A phenylalanine on a short strand marks this site on the DUF4253 domain-containing protein from Streptomyces sp. WMMB 322. Beside it lies a helix with a largely hydrophobic face, and arginine-bearing loops border the area. The binder is a 116-residue nanobody, numbered sequentially rather than by an antibody scheme. All structures and binding effects here are computed, not measured.

Target sequence: MERMPCEKTPGAVRNALERRPDWLMGFTRVFMCAAGEFDQKAMDEAVERWYPAACACATPGYMDELEETVRRINAGETDGMVFWDADGNGYDWDNNLVARREAGR

Starting nanobody: QVQLQESGGGLVQAGGSLRLSCVASGRTISTDLIVWFRQAPGKERKFVAAIIPISTTYAESVKGRFTISRDNAKNTVHLQMNSLKPEDTAVYYCHSYDGYYNEHYWGKGTQVTVSS

Predicted starting complex, target first:
């Protein structure tokens, strides 16, 4: 089972963020501030904070897909979306049951 | 299997504050799109706020009053609601989108009631 596309290390986070310079700047500012204070806990927290963004950057097209999904939902363009509840029932935006999954499989 | 559970709703006077939480189980939501929606009785479901790993989006009606945030260590997303108004009265739903598997999930919602 594949967990994440990126290692949880400062170097891997930095490398993954290179394609989004604004996010790289954000990580670098926080991490280097912590490093300049010799604060290992704050350095670890910076890695934890930016790790989800690094994973998203390491997955081709992932962040673009999320940004487009935000745009569609905010605009009410929800055709074809199926929303799953904890019981395995799938609903459309208007709360009509449109799909089911077998529980526990 | 995947469960989103909202909490933190309740009754509050206008001008008050509430903090909603959405706790996920069955999967890690750290890289998901998370959206808060709300629905008042007899009305359409409305977008409130969204968060992706490092950015946020707000409906105009809540900008400056509501703040969405993510606590990855607790697999939780929060909605801090300040300066509440009677028109904010609704059931608030947490929604997550897994862009990796292209799946949407939602919870059962939490009631927020703002009295005059």

Each step makes one mutation in the parent sequence, meaning the best design so far.

## Step 1: H104Q

Is the H104Q variant predicted to be a stronger binder than the parent sequence, or a weaker one?

Result: A far weaker one. In CDR3, His104 rests against target Met81 and Phe83 and forms a backbone-to-backbone hydrogen bond with target Trp84. With glutamine, the nanobody cannot be placed reliably. Glutamine has the same backbone groups, so the missing ring is the likelier cause.

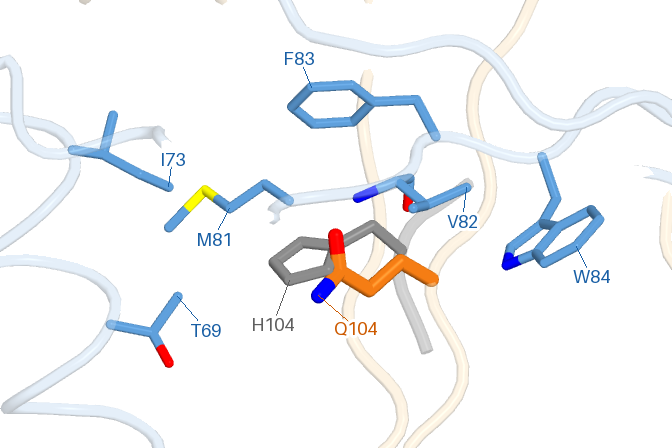
H104Q, with the old side chain gray, the new one orange and target residues blue, including Met81, Phe83 and Trp84. Here and below, any dashes link polar atoms that lie close in one sampled model; the text follows the consensus of the predictions, so the two can differ.

## Step 2: T57I

How is predicted binding affected by T57I?

Result: It isn't, really. Thr57 in CDR2 lies against target Val70, and isoleucine does the same. The more hydrophobic side chain finds no new partner, and the parent sequence keeps threonine.

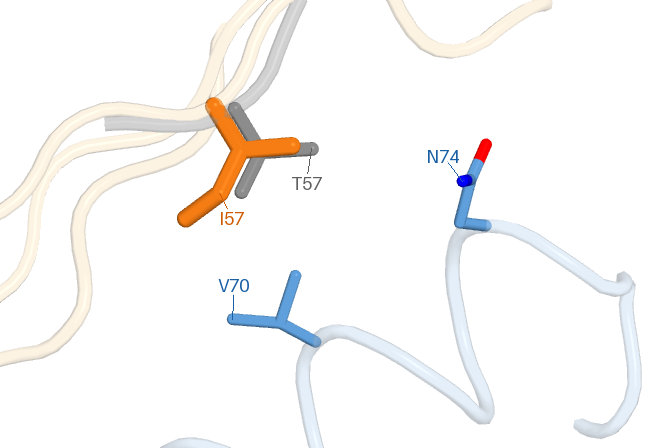
T57I beside target Val70 and Asn74.

## Step 3: T57L

Which direction does modelled binding move with T57L?

Result: Nowhere; it stays about flat. Where threonine sits against target Val70, leucine only grazes that residue and Asn74. Elsewhere, binder Ser55 gains a hydrogen bond to target Trp23, and binder Tyr100 meets target Met1. Position 57 appears tolerant, but the mutation is not kept.

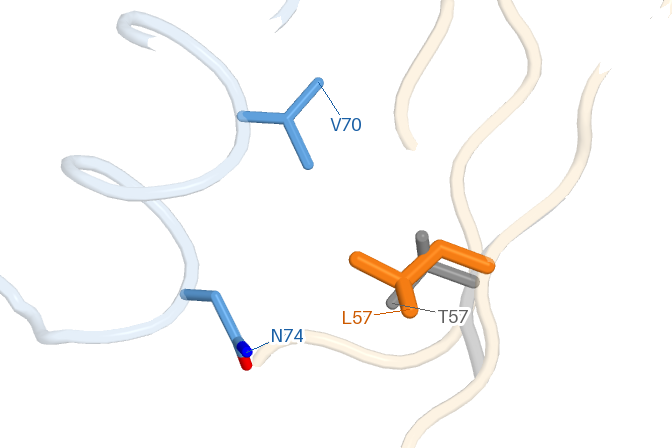
T57L with target Val70 and Asn74.

## Step 4: Y97N

Would ordering Y97N be expected to give a better binder than the parent sequence?

Result: No, a worse one. Tyr97 in CDR3 hydrogen-bonds to target Glu65 and covers Glu65, Leu66 and Thr69 on the helix. Asparagine loses the bond and merely brushes the latter two, probably because it is too short and polar to replace the ring.

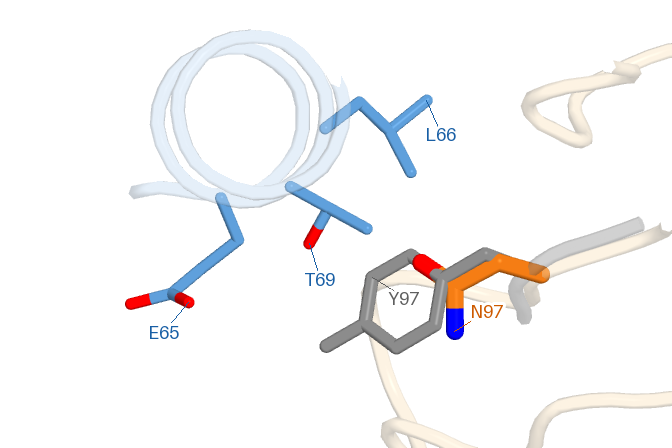
Y97N near target Glu65, Leu66 and Thr69.

## Step 5: H95W

Does H95W undermine the parent sequence's predicted hold on the target?

Result: No, it builds on it. His95 in CDR3 contacts target Phe83, while tryptophan reaches both Phe83 and Ile73. The larger ring plausibly fills hydrophobic space between strand and helix.

The nanobody also shifts, and its Tyr100 and Tyr101 gain backbone hydrogen bonds to target Arg3 and Arg101, respectively. Binder Tyr97 gives up its bond to target Glu65 and its contact with Thr69. H95W joins the parent sequence.

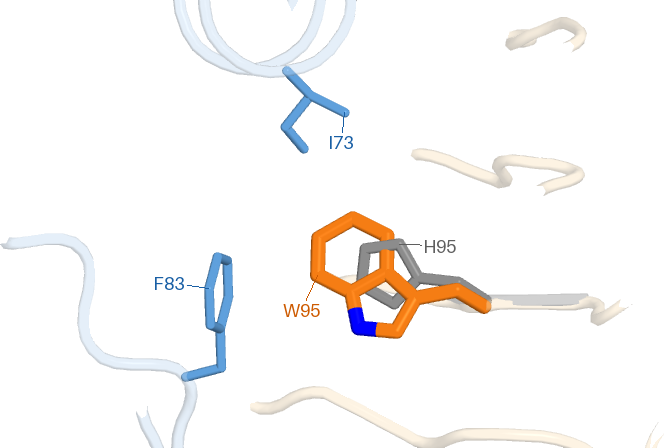
H95W with target Ile73 and Phe83, the old binder overlaid on the new pose.

## Step 6: G99N

Which better describes the modelled G99N variant: stronger than the parent sequence, or weaker?

Result: Much weaker. Gly99 in CDR3 lightly touches target Met1, Arg3, Tyr62, Glu65 and Leu66, and the asparagine variant has no dependable bound structure. There may be no room for a side chain, or the loop may need glycine's backbone flexibility.

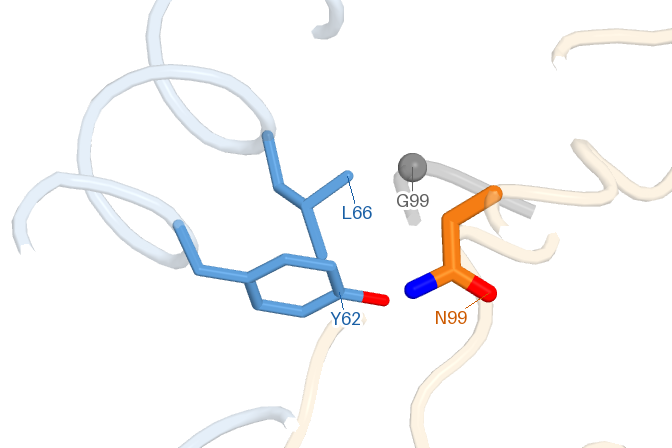
G99N overlaid on the earlier pose, near target Tyr62 and Leu66.

## Step 7: E103D

How does E103D affect computed binding?

Result: Negatively. Glu103 in CDR3 forms a salt bridge with target Arg105, and the shorter aspartate pairs with both Arg101 and Arg105. The pose moves, rearranging CDR2 contacts and separating binder Thr31 from target Ala53. The local contacts do not explain the decline, though the rearrangement may contribute.

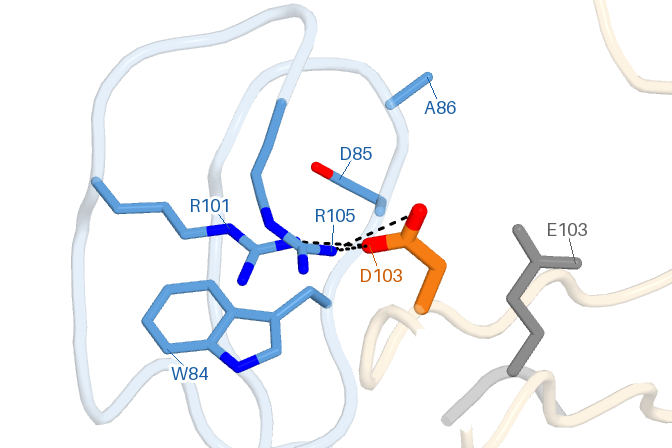
E103D with target Trp84, Arg101 and Arg105.

## Step 8: Y101W

Which way does predicted binding move with Y101W?

Result: Downward. Binder Tyr101 leans on target Arg105 and makes a backbone hydrogen bond to target Arg101. Tryptophan keeps the packing but loses the bond, and its CDR3 neighbors Tyr100 and Asn102 lose hydrogen bonds to target Arg3. The bulkier ring may disturb the loop, outweighing contacts gained elsewhere.

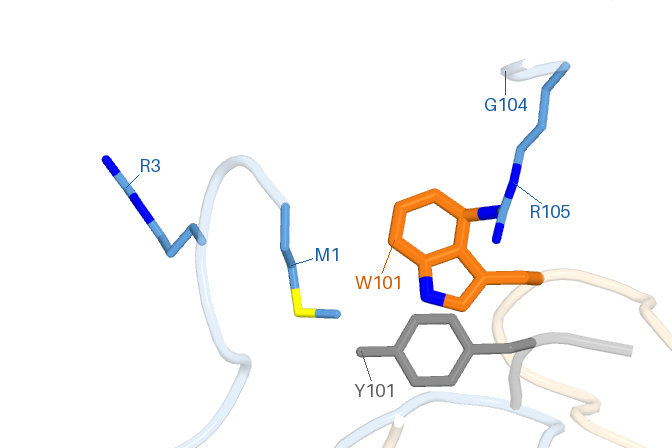
Y101W near target Met1, Arg3 and Arg105.

## Step 9: Y100L

Would ordering Y100L give a better binder, going by the prediction?

Result: No, a worse one. Tyr100 in CDR3 nestles against target Arg3, Pro5 and Cys55, with a backbone hydrogen bond to that arginine. Leucine makes no lasting contact, the nanobody moves, and binder Tyr101 and Asn102 lose hydrogen bonds too. The broad aromatic ring seems to help seat this stretch of the loop.

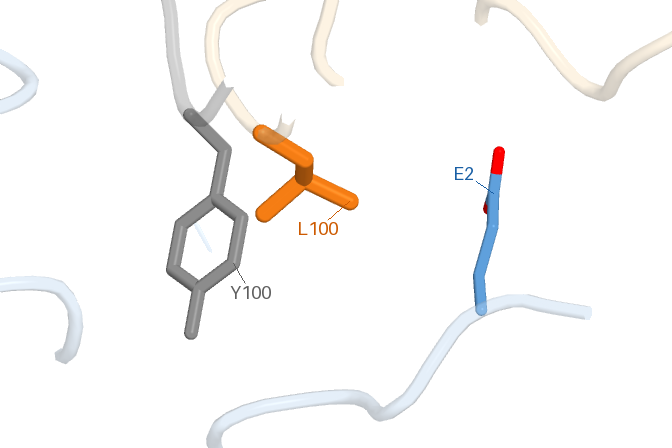
Y100L near target Glu2, with the old binder superimposed on the new pose.

## Step 10: A50Y

Is A50Y predicted to undermine what the parent sequence already does well?

Result: Yes, it undermines it. Ala50 in CDR2 touches target Val70, and the much larger tyrosine finds no further partner. The nanobody repositions, gaining some contacts while its Phe47 leaves target Asn74 and its Ile52 leaves target Glu67. A small residue probably lets this surface sit closer to the helix.

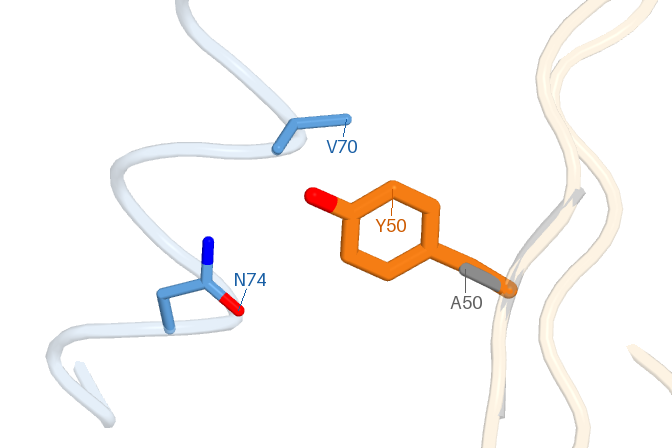
A50Y with target Val70 and Asn74, the old binder overlaid on the new pose.

## Step 11: Y97D

Is Y97D expected to bind more strongly than the parent sequence, or more weakly?

Result: Far more weakly. In this parent sequence Tyr97 rests on target Leu66, whereas aspartate only skims target Leu66 and Thr69. The pose changes, and binder Tyr100 and Tyr101 lose their backbone hydrogen bonds. As with asparagine, losing the ring likely matters, and a negative charge near target Glu65 may add to the cost.

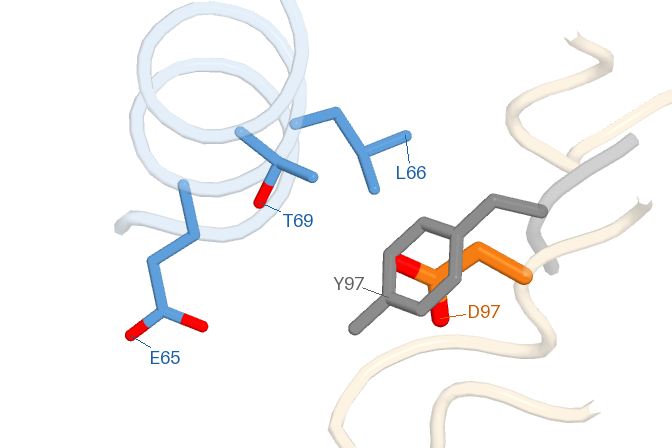
Y97D beside target Glu65, Leu66 and Thr69.

## Step 12: Y101D

How is modelled binding affected by Y101D?

Result: Hardly at all. Binder Tyr101 engages target Arg101 and Arg105, while aspartate has no consistent partner and the nanobody settles differently. Those contacts therefore look dispensable, and their loss alone cannot explain why tryptophan fares worse here. The parent sequence retains tyrosine.

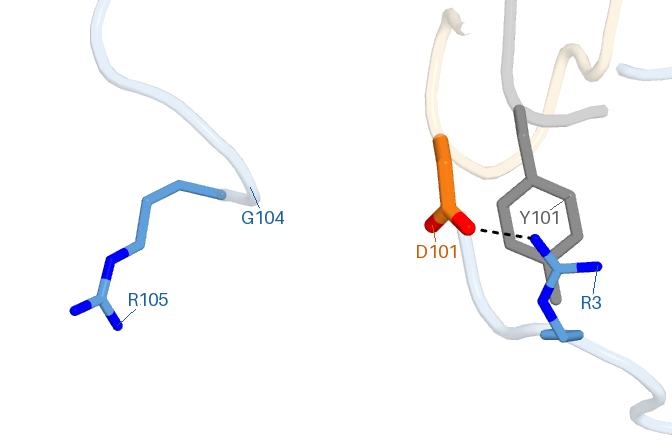
Y101D near target Arg3, Gly104 and Arg105.

## Step 13: L33Y

In which direction does L33Y move computed binding?

Result: Sharply downward. Leu33 in CDR1 fits against Thr69 and Val70 on the target helix. With tyrosine, no trustworthy arrangement of the complex emerges. A long, rigid aromatic side chain is probably too large for this space.

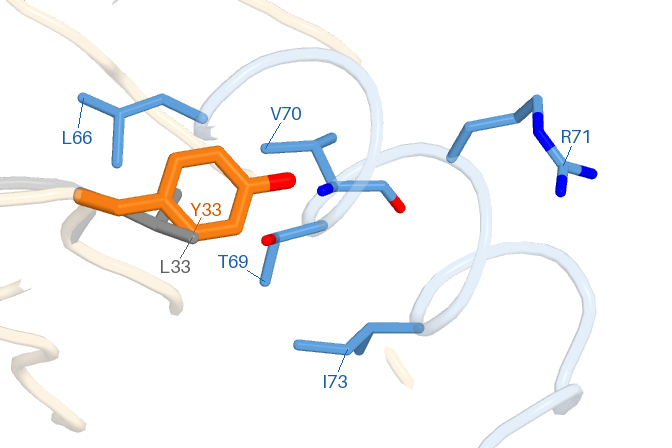
L33Y placed on the earlier pose, with target Leu66, Thr69, Val70 and Ile73.

## Step 14: E103K

Would ordering E103K be expected to improve on the parent sequence?

Result: No, it gives a roughly equivalent predicted binder and is not kept. Binder Glu103's salt bridge to target Arg105 disappears, and lysine finds no stable contact. Several hydrogen bonds elsewhere also go, while binder Trp95 and His104 gain contact with target Trp93, perhaps compensating. Taken with E103D, this suggests that salt bridges here are a poor guide to the outcome.

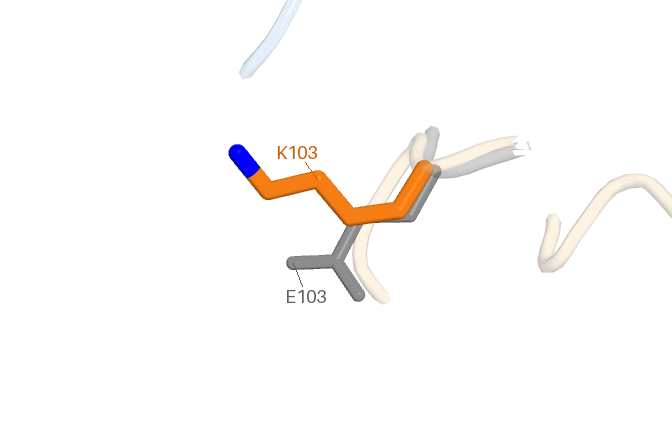
E103K, with the old binder overlaid on the new pose and no target residue close enough to draw.

## Step 15: T31E

Does T31E undermine the parent sequence's modelled binding?

Result: No, it builds on it. Thr31 in CDR1 contacts target Ala53 and Ala56 and makes a backbone hydrogen bond to target Tyr62. Glutamate keeps that bond, lies along target Pro52 and Cys55, and adds a salt bridge to target Arg3.

Its length and charge plausibly suit the reach to this arginine, offsetting the backbone hydrogen bonds that binder Tyr100 and Tyr101 lose as the pose shifts. T31E is carried forward with H95W.

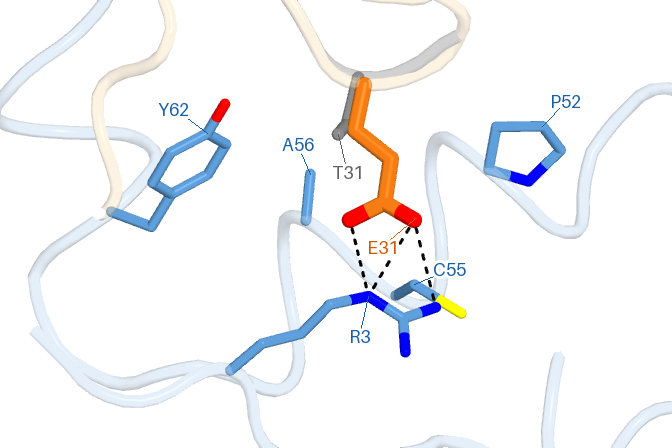
T31E with target Arg3, Pro52, Cys55 and Tyr62, the old binder superimposed on the new pose.

## Step 16: L33W

Which better describes L33W: a stronger predicted binder than the parent sequence, or a weaker one?

Result: A far weaker one. Binder Leu33 now touches target Leu66, Thr69 and Val70, and the tryptophan variant has no convincing placement. Since tyrosine fares similarly, limited room against the helix is the simplest inference.

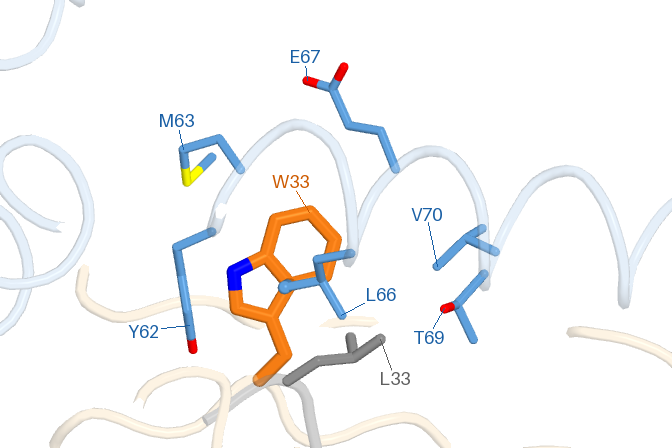
L33W beside target Leu66, Thr69 and Val70.

## Step 17: I54S

How does I54S affect predicted binding?

Result: Very negatively. Ile54 in CDR2 sits against target Trp50 and Ala53, and with serine the binding mode becomes uncertain. A small polar side chain presumably cannot cover this hydrophobic patch.

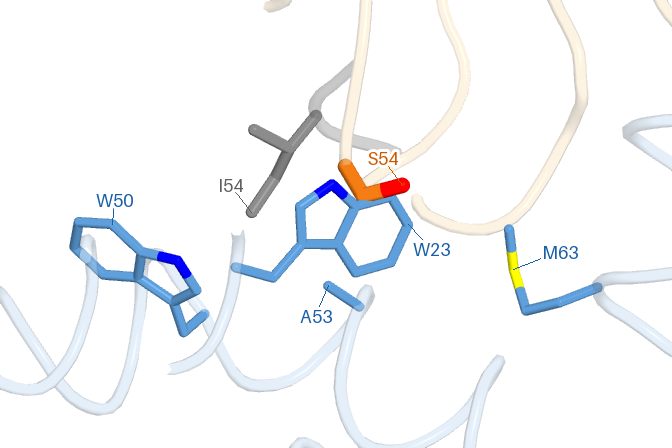
I54S overlaid on the earlier pose, with target Trp23, Trp50, Ala53 and Met63.

## Step 18: D98Y

Which direction does computed binding move with D98Y?

Result: Upward, and the mutation is kept. Asp98 in CDR3 has no persistent target contact, and tyrosine only brushes target Arg3 and Tyr62, so direct contacts explain little.

The benefit may come through the loop. Binder Tyr97 reaches target Phe83, binder Tyr101 regains its backbone hydrogen bond to target Arg101, and binder Asn102 pairs its backbone with that of target Trp84. Some contacts are lost, including binder Glu103's salt bridge to target Arg101.

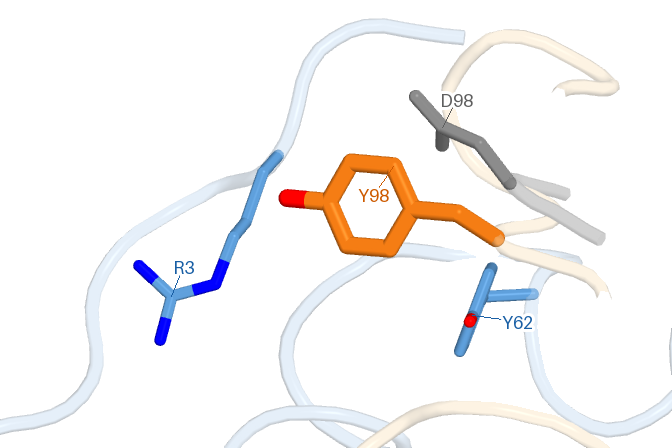
D98Y near target Arg3 and Tyr62.

## What the target favors

The best design carries T31E, H95W and D98Y. It is predicted to bind far better than the starting nanobody, with a confidently modelled interface.

Final sequence: QVQLQESGGGLVQAGGSLRLSCVASGRTISEDLIVWFRQAPGKERKFVAAIIPISTTYAESVKGRFTISRDNAKNTVHLQMNSLKPEDTAVYYCWSYYGYYNEHYWGKGTQVTVSS

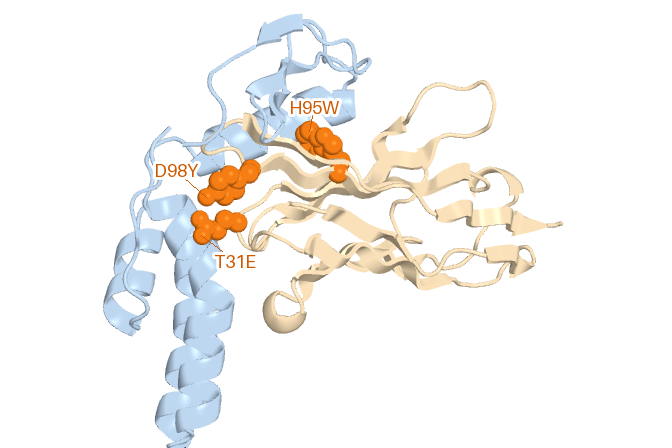
The final complex, with the target pale blue, the binder pale orange and the side chains that differ from the start as orange spheres.

The predictions favor close-fitting hydrophobic coverage of the target's Leu66, Thr69, Val70, Ile73 and Phe83. On the binder, that means tryptophan at 95 and tyrosine at 97, with the more compact leucine at 33 and alanine at 50. Binder His104 is favored beside the target strand, where its backbone pairs with Trp84, and binder Ile54 over the target's Trp50 patch.

Near target Arg3, the predictions favor a binder with glutamate at 31, glycine at 99 and tyrosines at 98 and 100, although position 98 may act indirectly. Binder positions 57, 101 and 103 accept some changes without benefit, but tryptophan at 101 and aspartate at 103 lower predicted binding.

The main things the predictions advise against in the binder are large aromatics at 33 or 50, asparagine in place of Gly99, leucine in place of Tyr100, and smaller or ringless polar residues at 54, 97 or 104.